# Changing a minibinder against a teleost YEATS domain-containing protein

The target was a YEATS domain-containing protein from Teleostei.

Target sequence: PPHQCTVQVKLELGHRAQLRKKVTSEGFTHDWMVFVRGPETGDIQHFVDKVVFRLHESFPKPKRVCKEPPYKVEESGYAGFLMPIEVYFKNKEEPRKVCFNYDLFLNLEGNPPVNHLRCEKLTFNNPTKEFRRKLIKAGGVR

Starting binder sequence: QAAQNYLSMEQLKERFEEGVAKFKKLSASFPHFDRHARFVESVMEALIALAKEQGLSSKDIAELREEARKFQRYVRRQRRELRRQ

In silico complex, binder last:
């Protein structure tokens, strides 16, 4: 069956983790940073409304909302966990968001710092004219 | 539909082992003991939930649950030892 319009955009999710020189008073051994970004060829802010990072319940204010770039969170910790990351779109109809279950792992003792990148491709079938314009402006391809 | 991580049974077991090892290394201080234990237990439960979502066998799920129970027993023993001090 014929397609009228399909647009694909790329998201990059990633994190860095590094052992601290001194353990914090709370027992945290690592610093880490998790992020969502676009590839160098595009600016995802054109179609992304906000990114929500859902940290483990043990963190203060575990729901972290980034309404504008850089979409990132920096924290200290001592073990990895699975982090839901929700990316909300500037879209007036469904889909309104996508959720990723991000594996925020830390380097084992003796191993080099983590620098991990997870590339995701989003495909939108028959987006509205308004939303399609935002996707293309962000570097989306038909 | 969101893309999800896929973790093999081997990778899941590595994450359990990592959590236990880090707990044993970090929990020398009594004030942080329960917080560390709860964090590791919560991570294990999230990994078990992921394993179920991925469709790992009931045998594999039972194995992961047994490892979580072993950790819980270890935590109870260690908590008793700390209270004796």
């Amino acid at each position: 069956p014929p397609h009228q319009c399909t647009v694909q955009v790329k998201l990059e999710l990633g994190h860095r983790a590094q052992l601290r020189k001194k353990v914090t008073s709370e027992g945290f051994t690592h610093d880490w940073m998790v992020f969502v970004r676009g590839p160098e060829t595009g600016d995802i802010q054109h179609f992304v409304d906000k990114v929500v990072f859902r940290l483990h319940e043990s963190f203060p204010k575990p729901k972290r909302v980034c309404k504008e770039p850089p979409y990132k969170v920096e924290e200290s910790g001592y073990a990895g966990f699975l982090m839901p990351i929700e990316v909300y779109f500037k879209n007036k109809e469904e889909p309104r968001k996508v959720c990723f279950n991000y594996d925020l792992f830390l380097n084992l003792e003796g191993n080099p710092p983590v620098n991990h990148l997870r590339c995701e491709k989003l495909t939108f079938n028959n987006p509205t004219k308004e939303f399609r314009r935002k996707l293309i402006k962000a570097g989306g391809v038909r | 539909q969101a893309a999800q991580n896929y973790l093999s049974m081997e990778q899941l077991k590595e994450r359990f082992e990592e959590g236990v090892a880090k707990f044993k290394k970090l929990s020398a201080s009594f004030p942080h003991f329960d917080r560390h234990a709860r964090f590791v237990e919560s991570v294990m439960e999230a990994l078990i939930a992921l394993a179920k979502e991925q469709g790992l066998s009931s045998k594999d799920i039972a194995e992961l649950r047994e490892e979580a129970r072993k950790f819980q027993r270890y935590v109870r023993r260690q908590r008793r030892e700390l209270r004796r001090q």

All structures and binding outcomes here were computed, with no affinity measurement behind them.

## Step 1: G19N and H36A

With G19N in the binder's first helix and H36A in its second, predicted affinity rose over the starting design. Gly19 had made no steady contact, whereas Asn19 hydrogen-bonded to the backbone of target Gly80. His36 had rested against target Tyr78 and hydrogen-bonded to it, while Ala36 only grazed that ring. Elsewhere, binder Leu7 and Lys22 gained contacts, and Ala3 and Asn5 lost some.

The new backbone bond plausibly helped, but neither change was tested alone. Both were kept, and this design became the reference, the best so far, on which the next step was built.

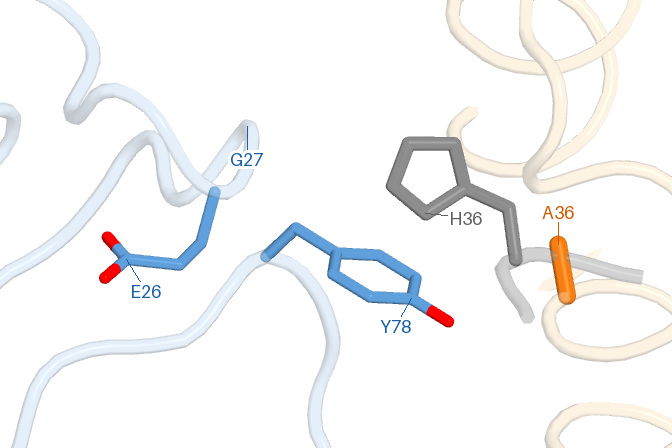
H36A near target Glu26, Gly27 and Tyr78, with the old side chain gray, the new one orange and target residues blue. Here and below, any dashes link polar atoms that lie close in one sampled model; the discussion ignores those that don't recur across predictions.

## Step 2: A36F and A46E

The design carrying A36F and A46E, both in helix 2, ranked worse. Ala36 had lightly touched target Tyr78, and Ala46 target Leu82. The variant could not be placed reliably, so its contacts were unknown. A bulky ring may have crowded Tyr78, or a charge may have been unwelcome beside leucine. Both alanines stayed.

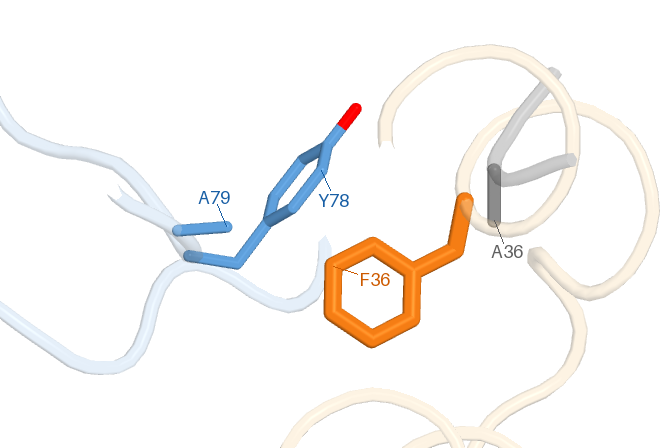
A36F beside target Tyr78 and Ala79.

## Step 3: E18S

Predicted affinity held steady after E18S in helix 1. Glu18 had lain against target Leu108, which the shorter serine scarcely reached, and binder Lys22 also lost contact with target Ala79. These contacts apparently contributed little. The reference kept Glu18.

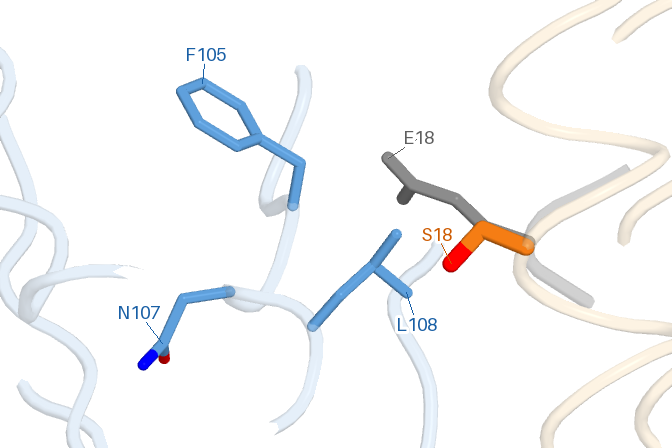
E18S near target Phe105, Asn107 and Leu108.

## Step 4: S42L

S42L, in helix 2, made predicted affinity fall sharply. Ser42 had sat against His56 in a target loop and hydrogen-bonded to it. Leucine is larger and has no hydroxyl, so a lost bond or crowding could have been responsible, though the variant yielded no trustworthy complex to check. Serine was retained.

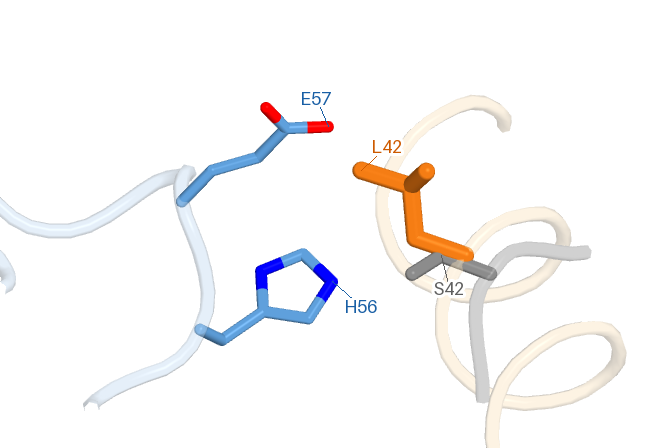
S42L beside target His56 and Glu57.

## Step 5: L26F

With L26F in helix 1, the design ranked worse. Leu26 had nestled against target Tyr78, and the phenylalanine variant's binding position was uncertain. Aromatic rings often pair well, but this space may not have accommodated a broad, rigid side chain. The change was discarded.

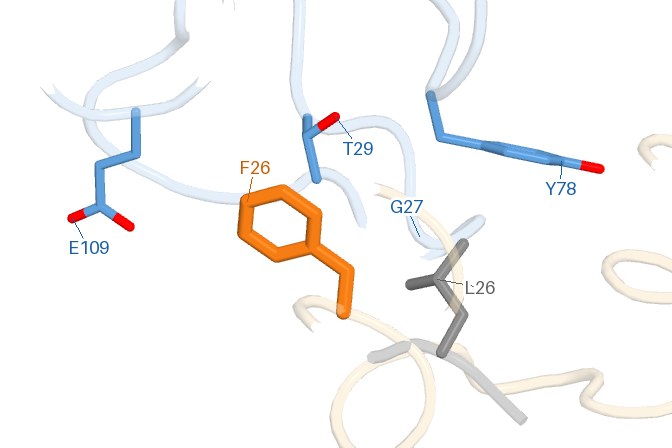
L26F among target Gly27, Thr29, Tyr78 and Glu109.

## Step 6: V43Y and E53L

Predicted affinity fell when V43Y and E53L were introduced together in helix 2. Val43 had contacted Phe81 on a target strand, while Glu53 had only brushed target Asn101. No dependable arrangement emerged for the variant. Tyrosine may have been too large for valine's place, but losing Glu53 could also have mattered. Neither change was kept.

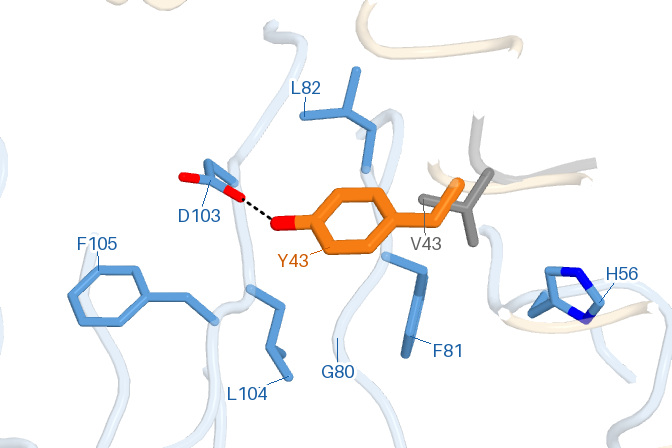
V43Y with target His56, Gly80, Phe81, Leu82, Asp103, Leu104 and Phe105.

## Step 7: F39Y and E53L

Pairing F39Y with E53L, again in helix 2, gave a design that ranked far worse. Phe39 had been surrounded by target His56, Tyr78, Ala79, Gly80 and Phe81. An added hydroxyl could be costly in such an enclosed site if it found no room or bonding partner. However, the variant's placement was unreliable, and the loss of Glu53 near target Asn101 again confounded the result. The reference stood.

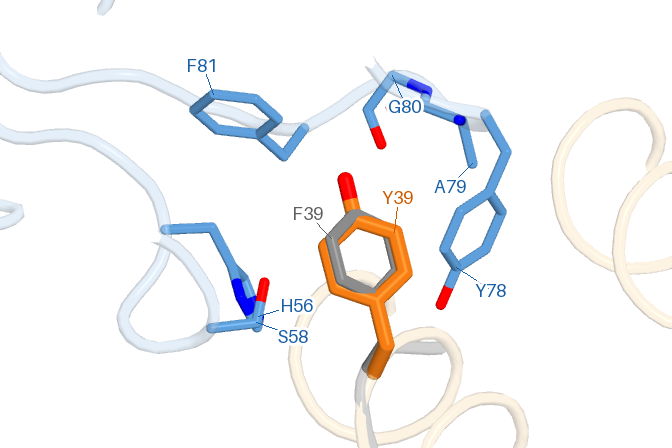
F39Y, with the variant laid onto the earlier design's pose, among target His56, Ser58, Tyr78, Ala79, Gly80 and Phe81.

## Step 8: V43T

V43T, in helix 2, raised predicted affinity. Threonine has nearly the shape of valine, with a hydroxyl replacing a methyl, and it preserved the contact with target Phe81. Elsewhere, binder Phe30 reached target Glu26, binder Leu50 reached target Asn101, and the backbone of binder Phe39 hydrogen-bonded to target His56.

Thr43 showed no new bond of its own, so the benefit may have come from a subtle resettling of the binder. This became the reference.

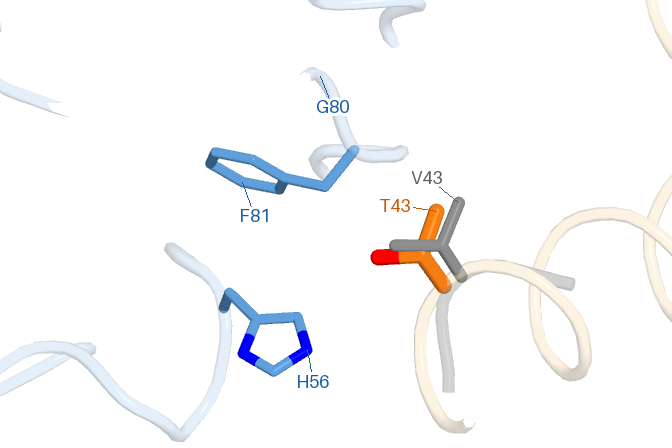
V43T beside target His56, Gly80 and Phe81.

## Step 9: E53R

Predicted affinity dropped steeply with E53R in helix 2. Both side chains only skimmed target Asn101, so local contacts did not explain the drop. Farther away, binder Glu18 and Asn19 lost their hydrogen bonds to the backbone of target Asn107 and Gly80, and binder Lys22 left target Ala79. Binder His32 gained bonds to the backbone of target Ser25 and Glu26.

The charge reversal may have shifted the binder, and it raised the possibility that replacing Glu53 had also hurt in steps 6 and 7. Glutamate stayed.

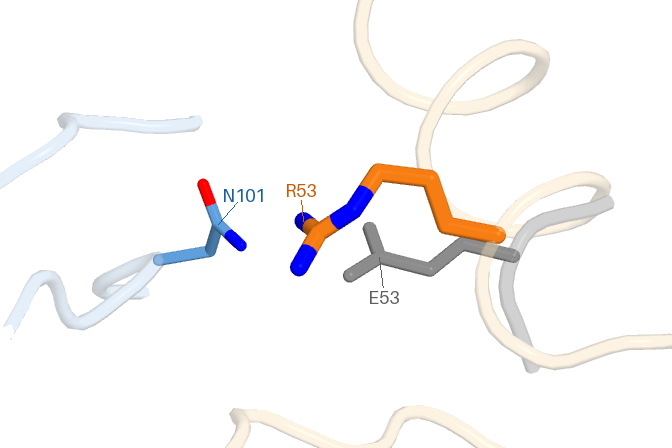
E53R near target Asn101.

## Step 10: K22L

After K22L in helix 1, the design ranked far better. Lys22 had hydrogen-bonded to the backbone of target Tyr78 and Asn107 while touching Ala79 and Leu108. Leu22 gave up those bonds and settled against target Leu106 and Leu108. Binder Thr43 now hydrogen-bonded to the backbone of target Gly80, Asn19 lay against that same glycine, and Phe30 met target Tyr78. The contacts of binder Glu18 with Asn107 and Leu50 with Asn101 disappeared.

Burying a charge carries a cost that hydrogen bonds do not always repay, so a hydrophobic side chain probably suited these loop leucines better. K22L joined the reference.

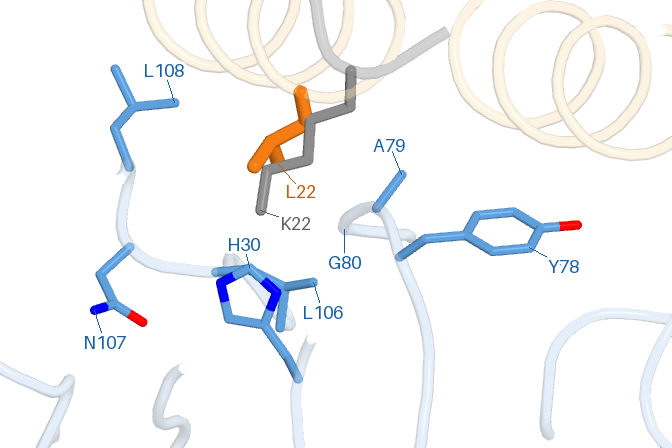
K22L among target His30, Tyr78, Ala79, Gly80, Leu106, Asn107 and Leu108.

## Step 11: R15G

R15G, in helix 1, brought a large fall in predicted affinity. Arg15 had formed a salt bridge with target Asp103 and leaned on Phe105, whereas glycine made no lasting contact. The binder also lost the Lys25 salt bridge to target Glu109, the Leu7 contact with Asp103 and the Thr43 bond to Gly80, although Ser42 gained a bond to target Glu57. Arginine seemed to anchor this region, but glycine could also have destabilized the helix. Arg15 remained.

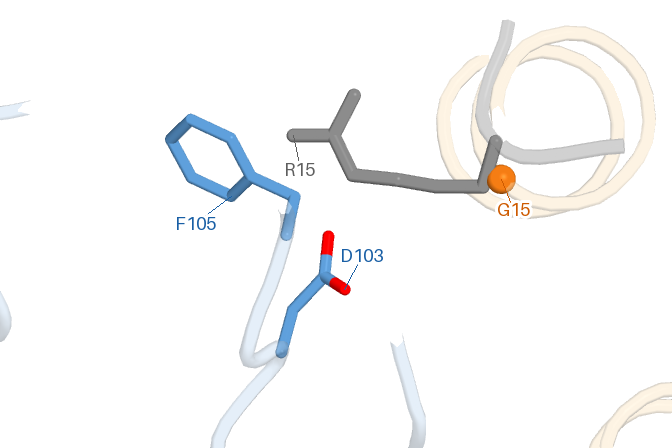
R15G beside target Asp103 and Phe105.

## Step 12: E17A

The ranking was essentially unchanged by E17A in helix 1. Neither side chain made steady contact with the target, which probably explained the tolerance. A new bond from binder His32 to the backbone of target Ser25 brought no evident benefit, and the change was not adopted.

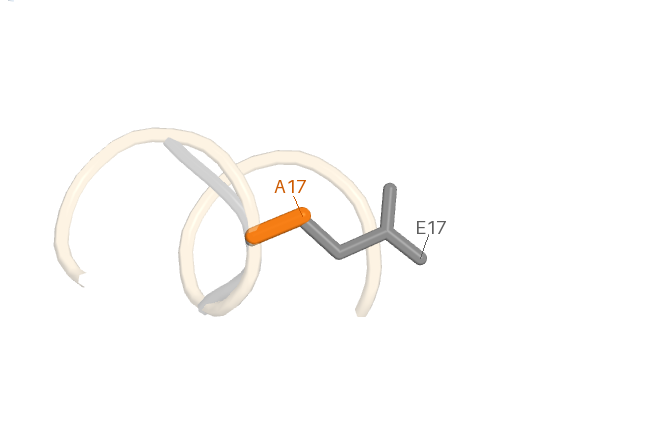
E17A, with no target residue close enough to be drawn.

## Step 13: R15M and K25E

Together, R15M and K25E in helix 1 ranked far worse. Met15 touched target Leu82 and Asp103 but could not replace arginine's salt bridge. Lys25 had paired with target Glu109. Glu25 contacted Leu108 and bonded to the Glu109 backbone, but placed negative charge beside negative charge. Binder Glu18 likewise came close to target Asp103, and binder Leu26 left target Tyr78.

Lost attraction and added repulsion offered a likely explanation, without showing which change mattered more. Both were dropped.

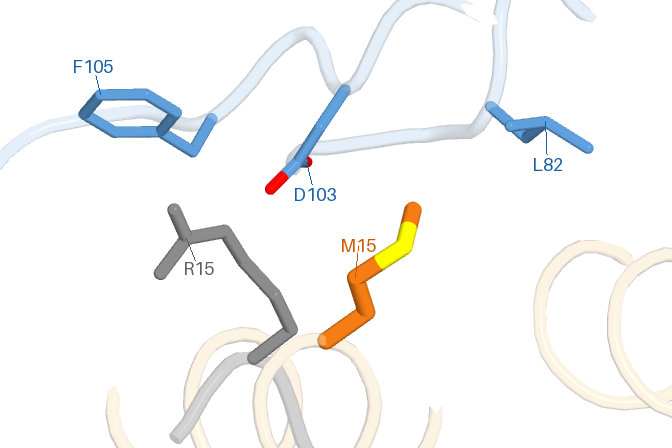
R15M near target Leu82, Asp103 and Phe105.

## Step 14: L26I

L26I, in helix 1, left predicted affinity about level. Leu26 had touched target Thr29 and Tyr78. Isoleucine held only Tyr78, and binder Phe30 lost its contacts with target Gly27 and Tyr78. Set beside step 5, this suggested that the site accepted a leucine-sized aliphatic group more readily than a ring. The reference kept leucine.

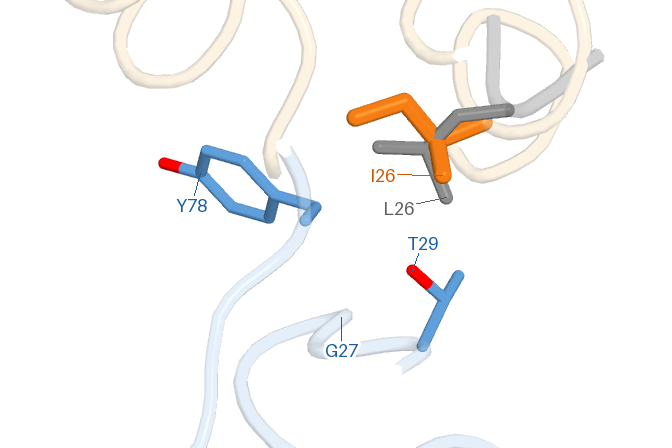
L26I beside target Gly27, Thr29 and Tyr78.

## Step 15: R15M

On its own, R15M lowered predicted affinity greatly. Methionine again lay against target Leu82 and Asp103, without arginine's salt bridge or its Phe105 contact. Binder Leu7 left Asp103, and hydrogen bonds in helix 2 rearranged: Ser42 switched from target His56 to Glu57, and Thr43 from Gly80 to His56.

Methionine is long and favors helices, yet it suffered as glycine had, which pointed to arginine's charged group as the important feature. R15M alone could therefore account for the large loss in step 13, leaving the effect of K25E unresolved. Arg15 was kept.

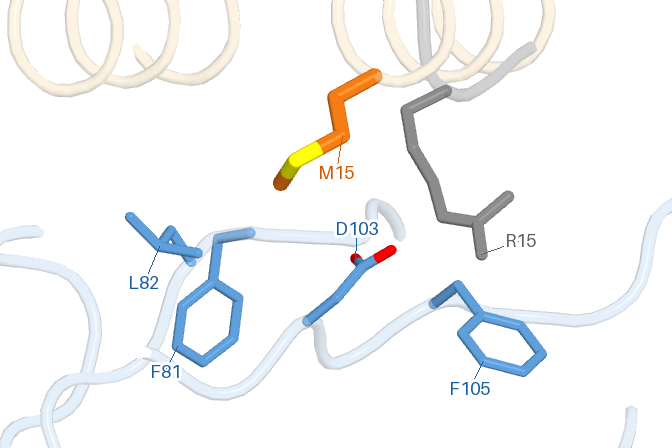
R15M with target Phe81, Leu82, Asp103 and Phe105.

## Step 16: E18R

With E18R in helix 1, the design ranked about the same. Glu18 had been at the fringe of target Phe105, Leu106 and Leu108. Arginine lay along Phe105 and Leu108 and hydrogen-bonded to the Leu106 backbone. As with serine in step 3, altering these contacts mattered little, perhaps because they were exposed to water. The reference was unchanged.

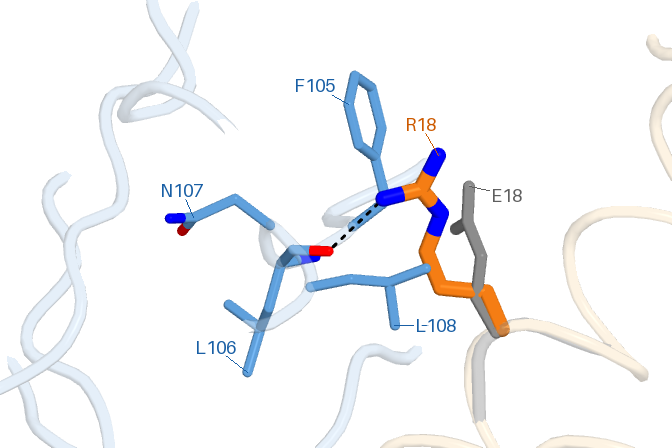
E18R near target Phe105, Leu106, Asn107 and Leu108.

## Step 17: F39E

Predicted affinity fell a long way with F39E in helix 2. Glutamate still touched target His56, Tyr78 and Ala79 but lost Phe81. New contacts from binder His32 to target Glu26, and from binder Arg35 to target Phe28 and Ser58, did not compensate. A charge was probably a poor substitute for a nonpolar ring in this aromatic pocket, a reading consistent with the less clear-cut tyrosine result in step 7. Phe39 stayed.

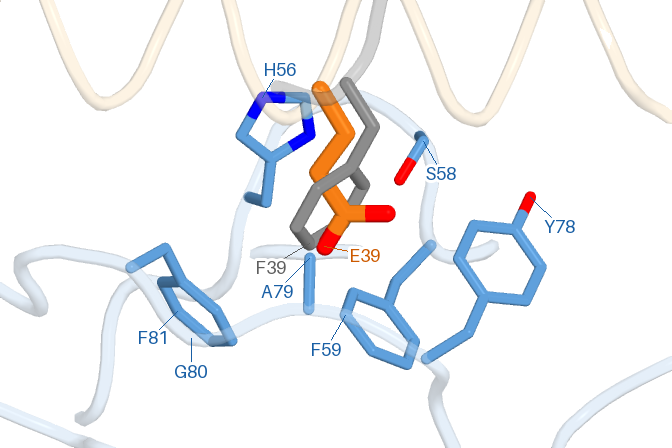
F39E among target His56, Ser58, Phe59, Tyr78, Ala79, Gly80 and Phe81.

## Step 18: A3L

A3L, in the binder's N-terminal loop, made no appreciable difference to predicted affinity. Ala3 had hovered near target Val98, Cys99 and Phe100. Leu3 pressed against Val98 and Phe100 and formed a backbone-to-backbone hydrogen bond with Cys99. The cost of ordering a flexible tail may have offset these gains. The change was not carried forward.

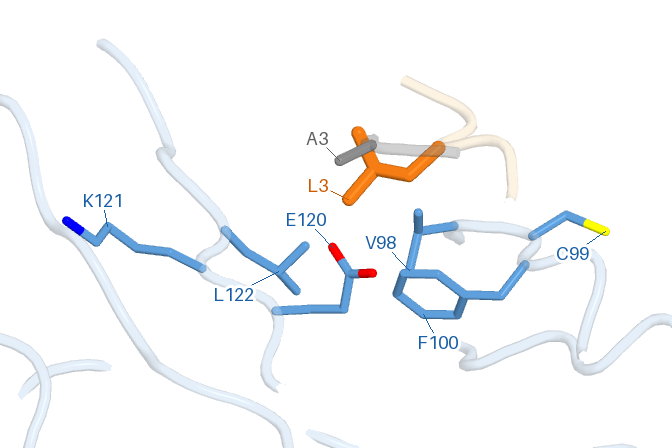
A3L near target Val98, Cys99, Phe100, Glu120, Lys121 and Leu122.

## Step 19: Q4R

The design with Q4R, in the same loop, ranked level with the reference. Gln4 had made only glancing contact with target Cys99, Asn101 and Arg118. Arg4 lay against Val98 and Phe100, and its backbone bonded to Arg118. Again, extra contact from the tail brought no clear advantage, and glutamine was retained.

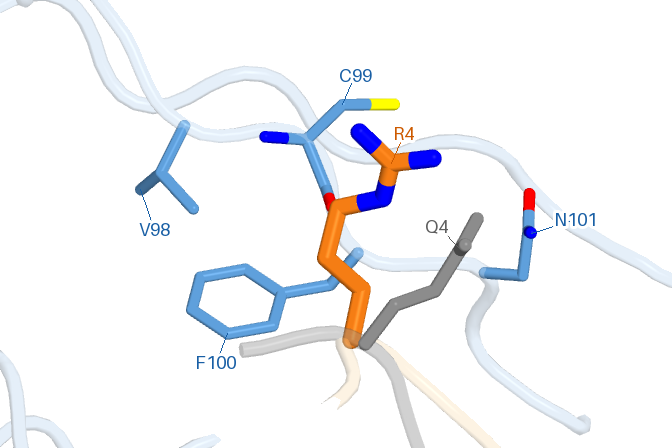
Q4R near target Val98, Cys99, Phe100 and Asn101.

## The final design and what the target favors

The best design was the reference from step 10, carrying G19N, K22L, H36A and V43T. It ranked far better than the start, and its interface was predicted with confidence.

Final binder sequence: QAAQNYLSMEQLKERFEENVALFKKLSASFPHFDRAARFVESTMEALIALAKEQGLSSKDIAELREEARKFQRYVRRQRRELRRQ

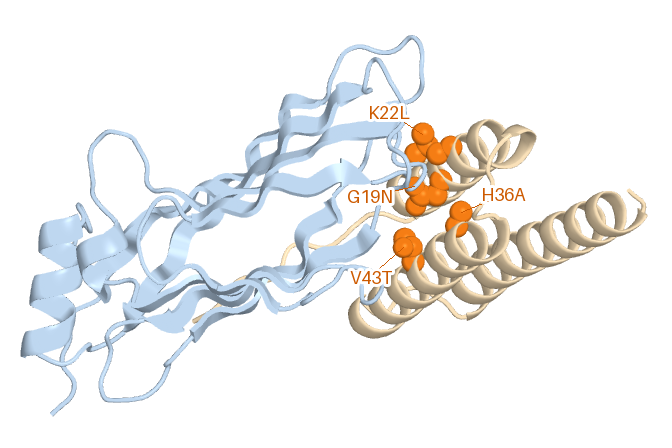
The whole final complex, with the target pale blue, the binder pale orange and side chains that differ from the start as orange spheres.

The predictions favored a nonpolar core: binder Phe39 among target His56, Tyr78, Ala79 and Phe81, leucine at binder position 22 against target Leu106 and Leu108, and leucine or isoleucine at 26 against Tyr78. Binder Leu47 and Leu50 covered target Leu82, though they were never varied.

Around this core, they favored binder Arg15 paired with target Asp103, and compact polar side chains: Ser42 bonding to target His56, and Thr43 and Asn19 bonding to the Gly80 backbone. Asn19 and Ala36 were supported only as a pair, and the Lys25 salt bridge to target Glu109 was never tested in isolation. Binder positions 3, 4, 17 and 18 tolerated the changes tried but offered no gain.

The predictions argued against replacing Arg15 with an uncharged residue, putting a charge at 22 or 39, enlarging the side chain at 26 or 42, and reversing the charge of Glu53. Large rings at 36 and 43 and tyrosine at 39 also looked unfavorable, although that evidence came only from paired changes.